User: The target is inorganic pyrophosphatase from Methanosarcina mazei.

Target sequence: MTERQVECVLIEIPQGSRNKYEYDKERKVIRFDRMLFSSIVYPCDYGFFPDTLALDGDPLDAMVLMWEPTFPGCVIDVHPVAMLDMEDDKGRDEKILCVPQRDPLWNYIKTIEQVPPHLLKEITHFFETYKNLERKDVVVYGWRDLETARKVIQEAKDRYTEQKKLSNQ

Starting binder: QRSRYPARIGYDSPEAKQRRADQRAERKALEQRYKDAGLSHEAFYAEMRPKMKRYREEDIRGTREATEEVRRQQ

Backbone model:
Amino acid sequence: MTERQVECVLIEIPQGSRNKYEYDKERKVIRFDRMLFSSIVYPCDYGFFPDTLALDGDPLDAMVLMWEPTFPGCVIDVHPVAMLDMEDDKGRDEKILCVPQRDPLWNYIKTIEQVPPHLLKEITHFFETYKNLERKDVVVYGWRDLETARKVIQEAKDRYTEQKKLSNQ
Amino acid sequence: QRSRYPARIGYDSPEAKQRRADQRAERKALEQRYKDAGLSHEAFYAEMRPKMKRYREEDIRGTREATEEVRRQQ
């Protein structure tokens, strides 16, 4: 239902990590990719929506506001509240901001207006700067609302389903 | 290292790669013009917003077309 959806996210990188981890779908494990080049850490849990295909050809990215970080490989039920609209060295990069469905500190947040403003500033600043020492081009355009986030999630699910049917032939 | 993800068949074509490269080049050129002219980030973002919307539509259409072409060949 488009008005309220509980979604599933696989966490790759826990809040507070300076290490980038990535899910290796072929081996079905989390692999170490690299350490961030700057003395900074991920401001929230970070991962992806399984069974989705974003416009850059990877699964759709998810950010989950957590009080205490989870761990690489953790699967968590969430609901979306906003989307960060940005571009990185690989092209367009859409990241859905979510809250954990079963965490009473967060789960009553429904829209971006209910998120503490400083958290949004920290997330924005992190993505604006985290690749600077890698000399990679990143532009953060800003935040989009819940309706946009829901549309992008549904499109990514539909795109994955369509592509999977062709690959399985 | 995700090259074997089956749902990506239409994303790795030469056409898709060139399209994304062209979009990035257009954005970089515009960004440089705004920097050279001393114009604000806000003005740059305002001009980029409709282009980003067009790029998104181009990517959706191009991926759909590439996917359909693979289906016809099978």

Reply: All structures and binding effects here are model predictions, so experiments might show something different.

User: In the binder's second helix, Met52 rests against target Asp85, Arg92 and Tyr141. What does M52H do?

Reply: Predicted binding is stronger, and this variant becomes the working design. His52 stays against target Tyr141 and forms hydrogen bonds with Asp85 and Arg92. A polar ring probably suits this charged patch better than methionine, which mainly offers packing.

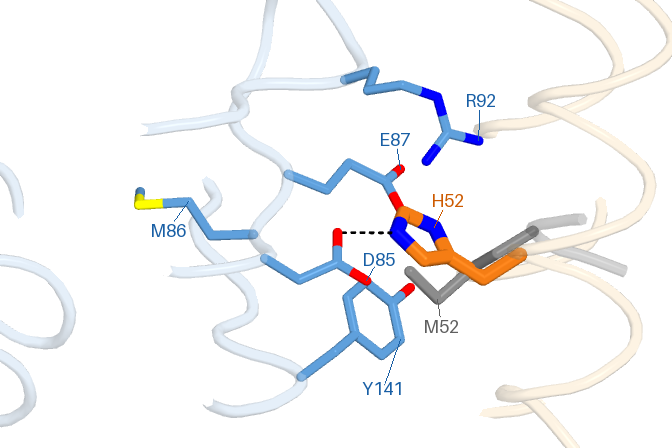
M52H, with the old side chain in gray, the new one in orange, and target residues including Asp85, Arg92 and Tyr141 in blue. These views use one predicted model apiece and draw its polar contacts as dashes; a bond that most other predictions lack is treated as absent in the text.

User: Further along that helix, Asp59 touches target Leu55 and forms a salt bridge with Arg92. What about D59T?

Reply: Predicted binding is much weaker, so Asp59 stays. No reliable bound arrangement emerges, leaving the new contacts unknown. A likely cause is that neutral threonine cannot replace the charge pairing with target Arg92.

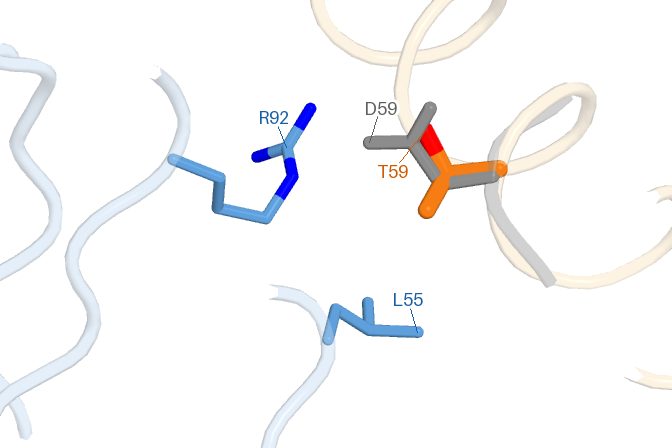
D59T overlaid on the earlier design's pose, beside target Leu55 and Arg92.

User: Binder loop residue Tyr11 lies against target Asp56 and Gly57, while Tyr55 in the binder's second helix grazes target Arg92. How does Y11K/Y55H fare?

Reply: The pair gives stronger predicted binding, and both mutations carry forward. Lys11 touches target Gly57 and forms a salt bridge with Asp58, while His55 still only grazes Arg92. Binder Arg24 also gains a salt bridge to target Asp137. The added charge pairs may help, but neither mutation can be credited alone.

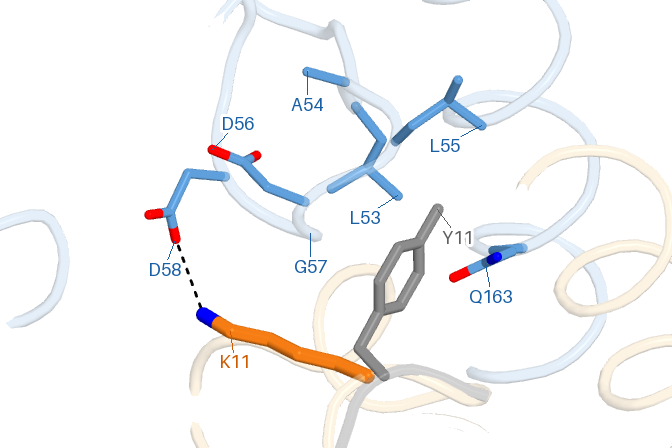
Y11K beside target Asp56, Gly57 and Asp58.

User: Arg24, in the binder's first helix, now pairs with target Asp137. What happens with R24S?

Reply: Binding is predicted to be weaker, and the working design keeps Arg24. Ser24 makes no lasting target contact, the binder shifts, and binder Arg27 also loses its salt bridge to target Asp137. The long, positive side chain seems to help hold this helix beside the acidic target loop.

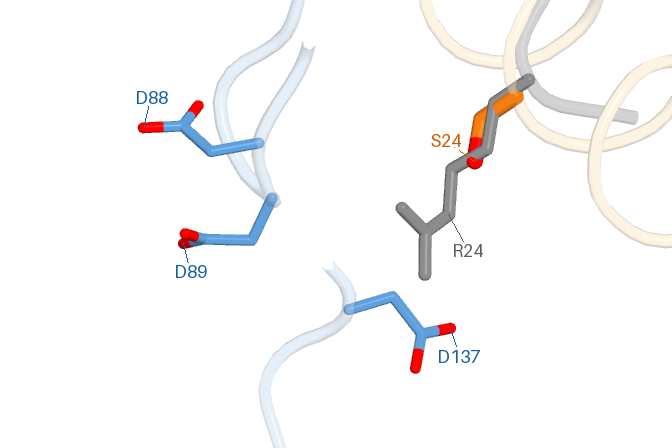
R24S near target Asp88, Asp89 and Asp137.

User: And Y45L, in the binder's second helix, where the tyrosine leans on target Val139?

Reply: This variant has stronger predicted binding and becomes the working design. Leu45 sits against target Tyr141 instead. A smaller hydrophobic side chain may fit this target strand more comfortably.

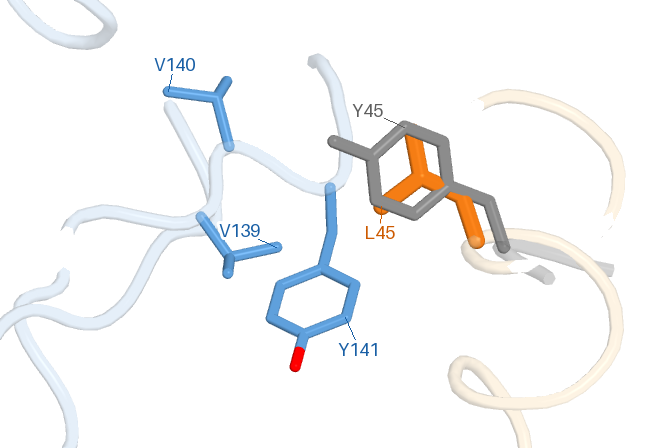
Y45L beside target Val139, Val140 and Tyr141.

User: R56W/V70A changes the same helix. Arg56 forms salt bridges with target Glu94 and Glu155, and touches Leu55 and the similarly charged Arg92. Binder Val70 contacts target Leu166. What follows?

Reply: Predicted binding becomes much weaker, and neither mutation is kept. Trp56 lies against target Arg92 and Val152 without either salt bridge, and Ala70 hardly reaches Leu166. Lost charge pairing is a plausible cause, though reduced packing at position 70 could contribute.

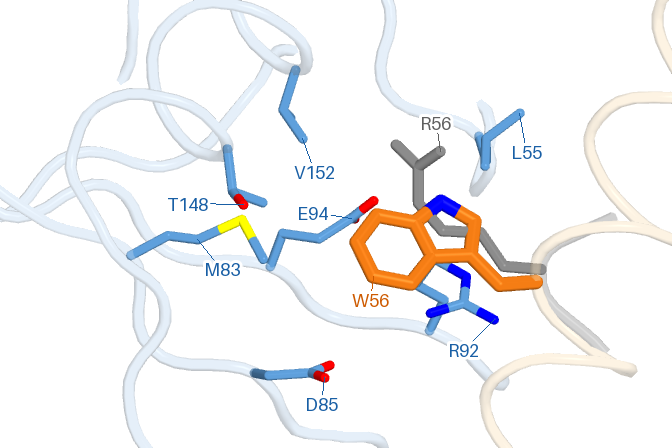
R56W among target Arg92, Glu94 and Val152.

User: What about R4W/R56G? Binder loop residue Arg4 has no consistent partner, while Arg56 bridges those two target glutamates.

Reply: The prediction is much weaker binding, so the working design stands. The complex is too uncertain for its contacts to be read. Glycine removes the charged side chain and may loosen the helix, but the effect of Trp4 cannot be separated out.

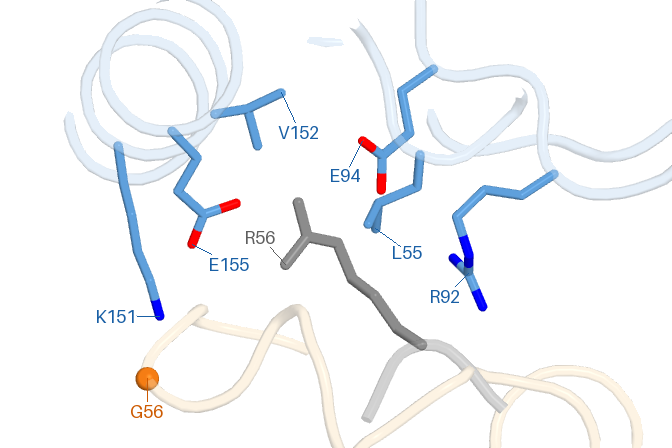
R56G overlaid on the earlier design's pose, near target Arg92, Glu94 and Glu155.

User: At the binder's N-terminus, Gln1 brushes target Glu26. What does Q1R do?

Reply: Predicted binding is about the same, and Gln1 stays. Arg1 forms a salt bridge with target Glu26, and binder Arg4 gains one with target Glu12. However, binder Val70 loses contact with target Leu166, and binder Arg56 comes near the positive target Lys151. These changes may offset each other.

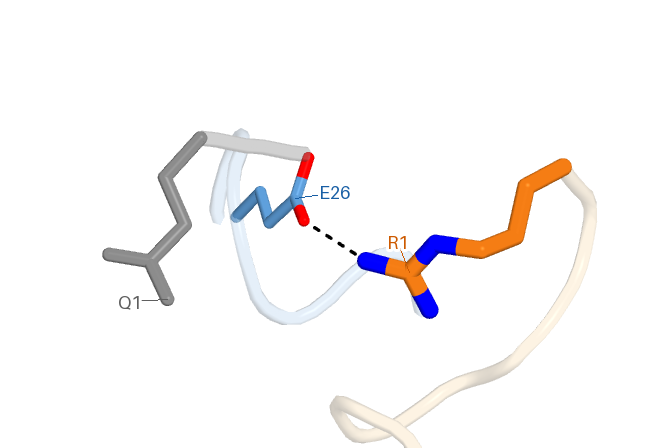
Q1R beside target Glu26, with the old binder overlaid on the new pose.

User: Arg27 in the binder's first helix touches target Val139 and forms salt bridges with Glu87 and Asp137. How does R27I compare?

Reply: It weakens predicted binding, so Arg27 is retained. Ile27 still touches target Glu87, but both salt bridges and the Val139 contact are gone. This acidic patch appears to favor arginine's reach and charge.

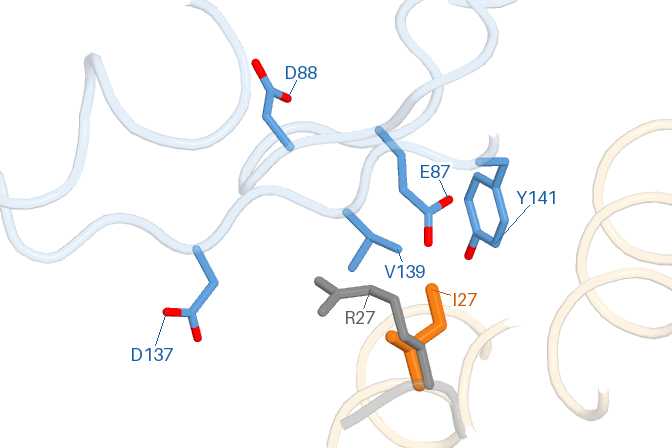
R27I near target Glu87, Asp137 and Val139.

User: Binder loop residue Tyr5 rests on target Tyr160, and binder Arg56 pairs with target Glu94 and Glu155. What comes of Y5F/R56E?

Reply: Weaker binding is predicted, and neither mutation carries forward. Phe5 only skims target Ser167. Glu56 touches target Arg92 but puts a negative charge near Glu94. Exchanging attraction for repulsion probably hurts, although the lost Tyr5 packing may matter too.

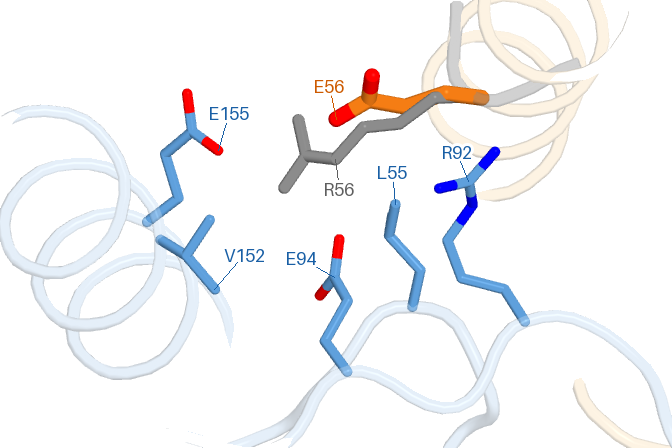
R56E among target Arg92, Glu94 and Glu155.

User: And E26D/R56Y? Glu26 in the binder's first helix has no stable target contact, while Arg56 has its glutamate salt bridges.

Reply: Predicted binding is far weaker, leaving the working design unchanged. Asp26 also finds no partner. Tyr56 remains against target Leu55 and Arg92 and forms a hydrogen bond with Glu155, probably a poor substitute for the salt bridges. The pair does not isolate that effect, however.

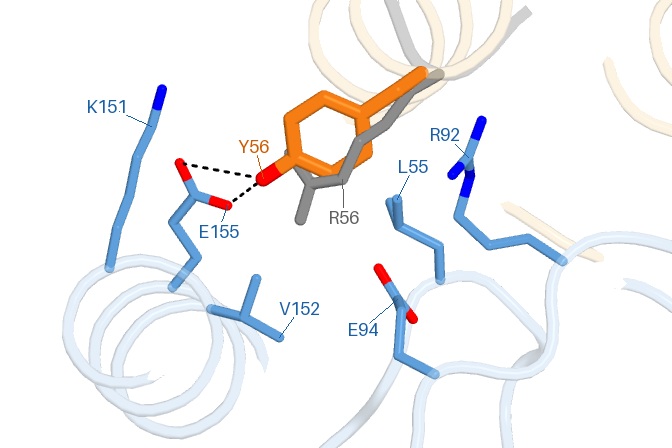
R56Y beside target Leu55, Arg92 and Glu155.

User: Binder His52 now touches target Tyr141 and hydrogen-bonds to Asp85, Glu87 and Arg92. A turn away, binder Arg56 holds target Glu94 and Glu155. What does H52N/R56M do?

Reply: It makes predicted binding much weaker, and both mutations are set aside. The binder has no dependable placement on the target. Shorter asparagine and uncharged methionine may together disrupt the polar network around target Arg92.

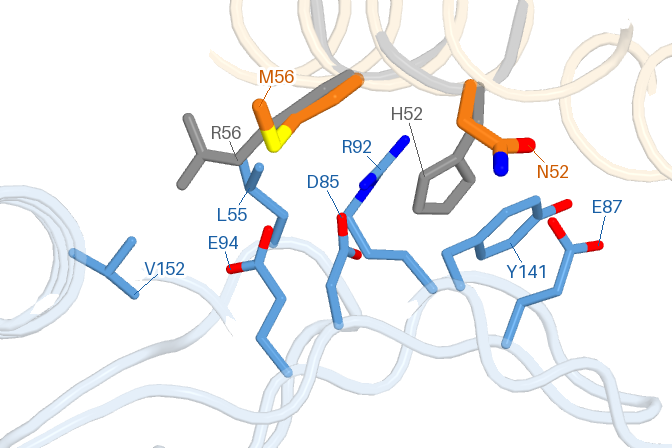
H52N/R56M overlaid on the earlier design's pose, near target Asp85, Arg92, Glu94 and Tyr141.

User: Binder Lys11 pairs with target Asp58, while Lys53 in the binder's second helix has no regular partner. How about K11F/K53D?

Reply: Predicted binding comes out stronger, and both join the working design. Phe11 gives up the salt bridge and spreads across target Leu53, Leu55, Asp56 and Gly57. Asp53 forms a salt bridge with target Arg144, despite sitting near the negative Asp85. The broader packing, the new charge pair or both could explain the gain.

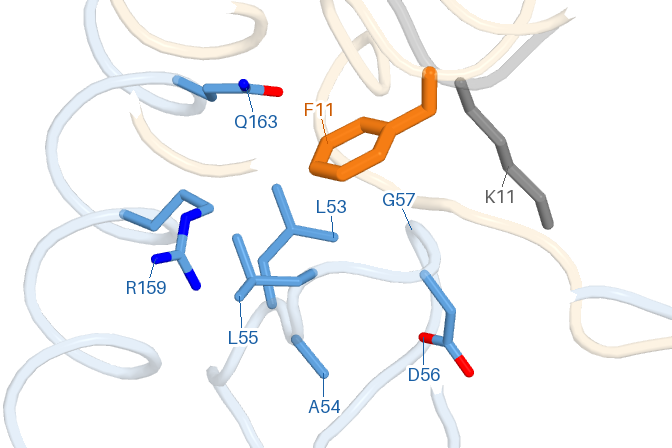
K11F beside target Leu53, Leu55, Asp56 and Gly57.

User: In this working design, Arg56 still bridges target Glu94 and Glu155. What does R56Y do alone?

Reply: Predicted binding is weaker, so Arg56 stays. Tyrosine again touches target Leu55 and Arg92 and hydrogen-bonds to Glu155. With that packing preserved and no second mutation, the result suggests that arginine's salt bridges matter in themselves.

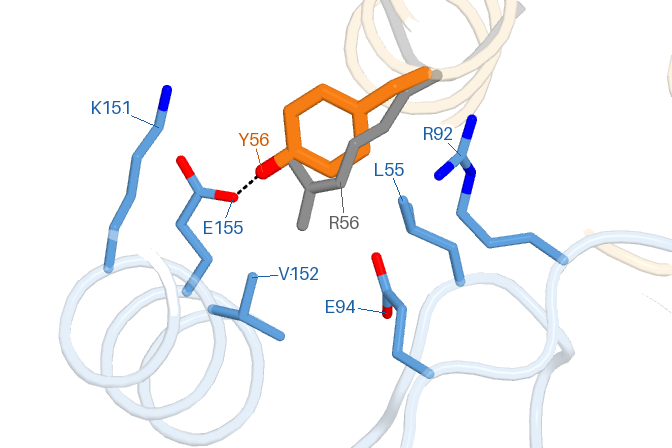
R56Y among target Leu55, Arg92, Glu94 and Glu155.

User: In the binder's loop, Tyr5 now contacts target Lys164, and Phe11 covers target Leu53 and Leu55 through Gly57. What happens with Y5R/F11Y?

Reply: There is little change in predicted binding, and the pair is not adopted. Arg5 has no persistent contact. Tyr11 keeps target Asp56 and Gly57 and trades the leucine contacts for a hydrogen bond to the Lys90 backbone, which may compensate for the lost packing.

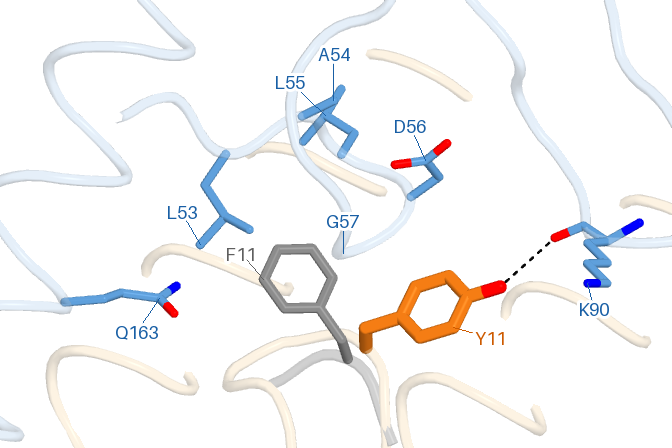
F11Y near target Leu55, Asp56, Gly57 and Lys90.

User: Pro6, in the same binder loop, just reaches target Ser167. What about P6G?

Reply: Predicted binding stays roughly level, and Pro6 remains. Gly6 makes no sustained contact, which suggests that the light touch on target Ser167 contributes little.

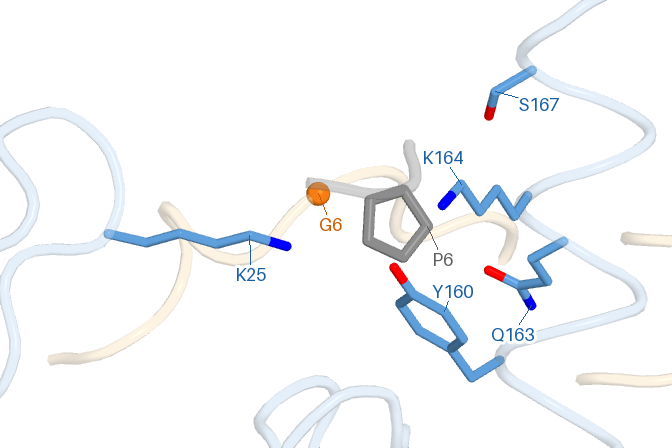
P6G near target Gln163, Lys164 and Ser167.

User: Binder Arg2, also in that loop, has no settled target partner. How does R2K fare?

Reply: Predicted binding is essentially unchanged, so the working design keeps Arg2. Lys2 likewise has no partner, and binder Gln74 loses its contact with target Gln169. Swapping one positive side chain for another probably matters little here.

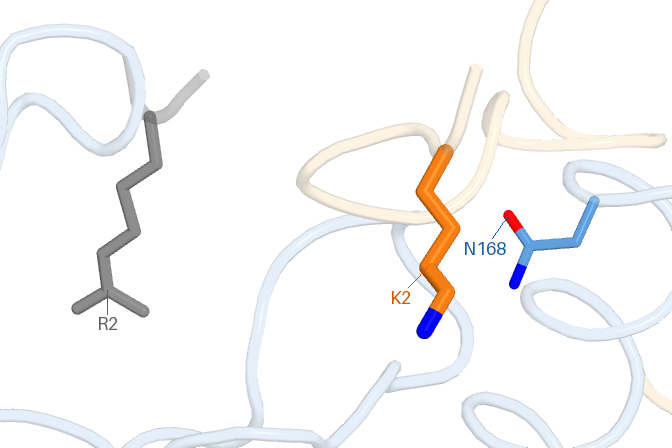
R2K near target Asn168, with the old binder overlaid on the new pose.

User: Which design is best overall?

Reply: It is the working design carrying Y11F/Y45L/M52H/K53D/Y55H relative to the start. Its predicted binding is much stronger than the starting binder's, and its interface is modelled with confidence.

Final binder: QRSRYPARIGFDSPEAKQRRADQRAERKALEQRYKDAGLSHEAFLAEMRPKHDRHREEDIRGTREATEEVRRQQ

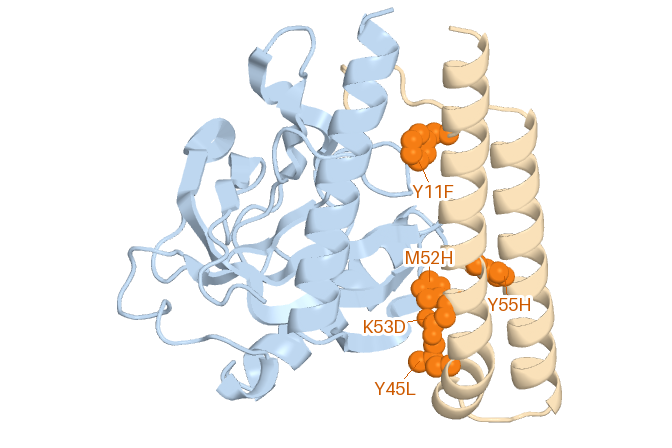
The final complex, with the target in pale blue, the binder in pale orange and side chains that differ from the start as orange spheres.

User: What does this target want from a binder?

Reply: The predictions favor a polar, charge-matched center on the binder's second helix. His52 hydrogen-bonds to target Asp85, Glu87 and Arg92, binder Arg56 bridges target Glu94 and Glu155, and binder Asp59 pairs with target Arg92. On the first helix, they favor long, positive side chains at 24 and 27, facing target Asp137.

Around that center, they favor a compact hydrophobic residue at 45 against target Tyr141. An aromatic ring at 11 on the target's Leu53 to Gly57 loop and an acid at 53 facing target Arg144 are favored together, though their separate contributions, like that of binder His55, are unresolved.

Binder positions 1, 2 and 6 tolerate the mutations tried. The changes to avoid are those that remove the charge at 24, 27, 56 or 59. Every variant replacing Arg56 has weaker predicted binding, even when a large ring preserves some of its packing.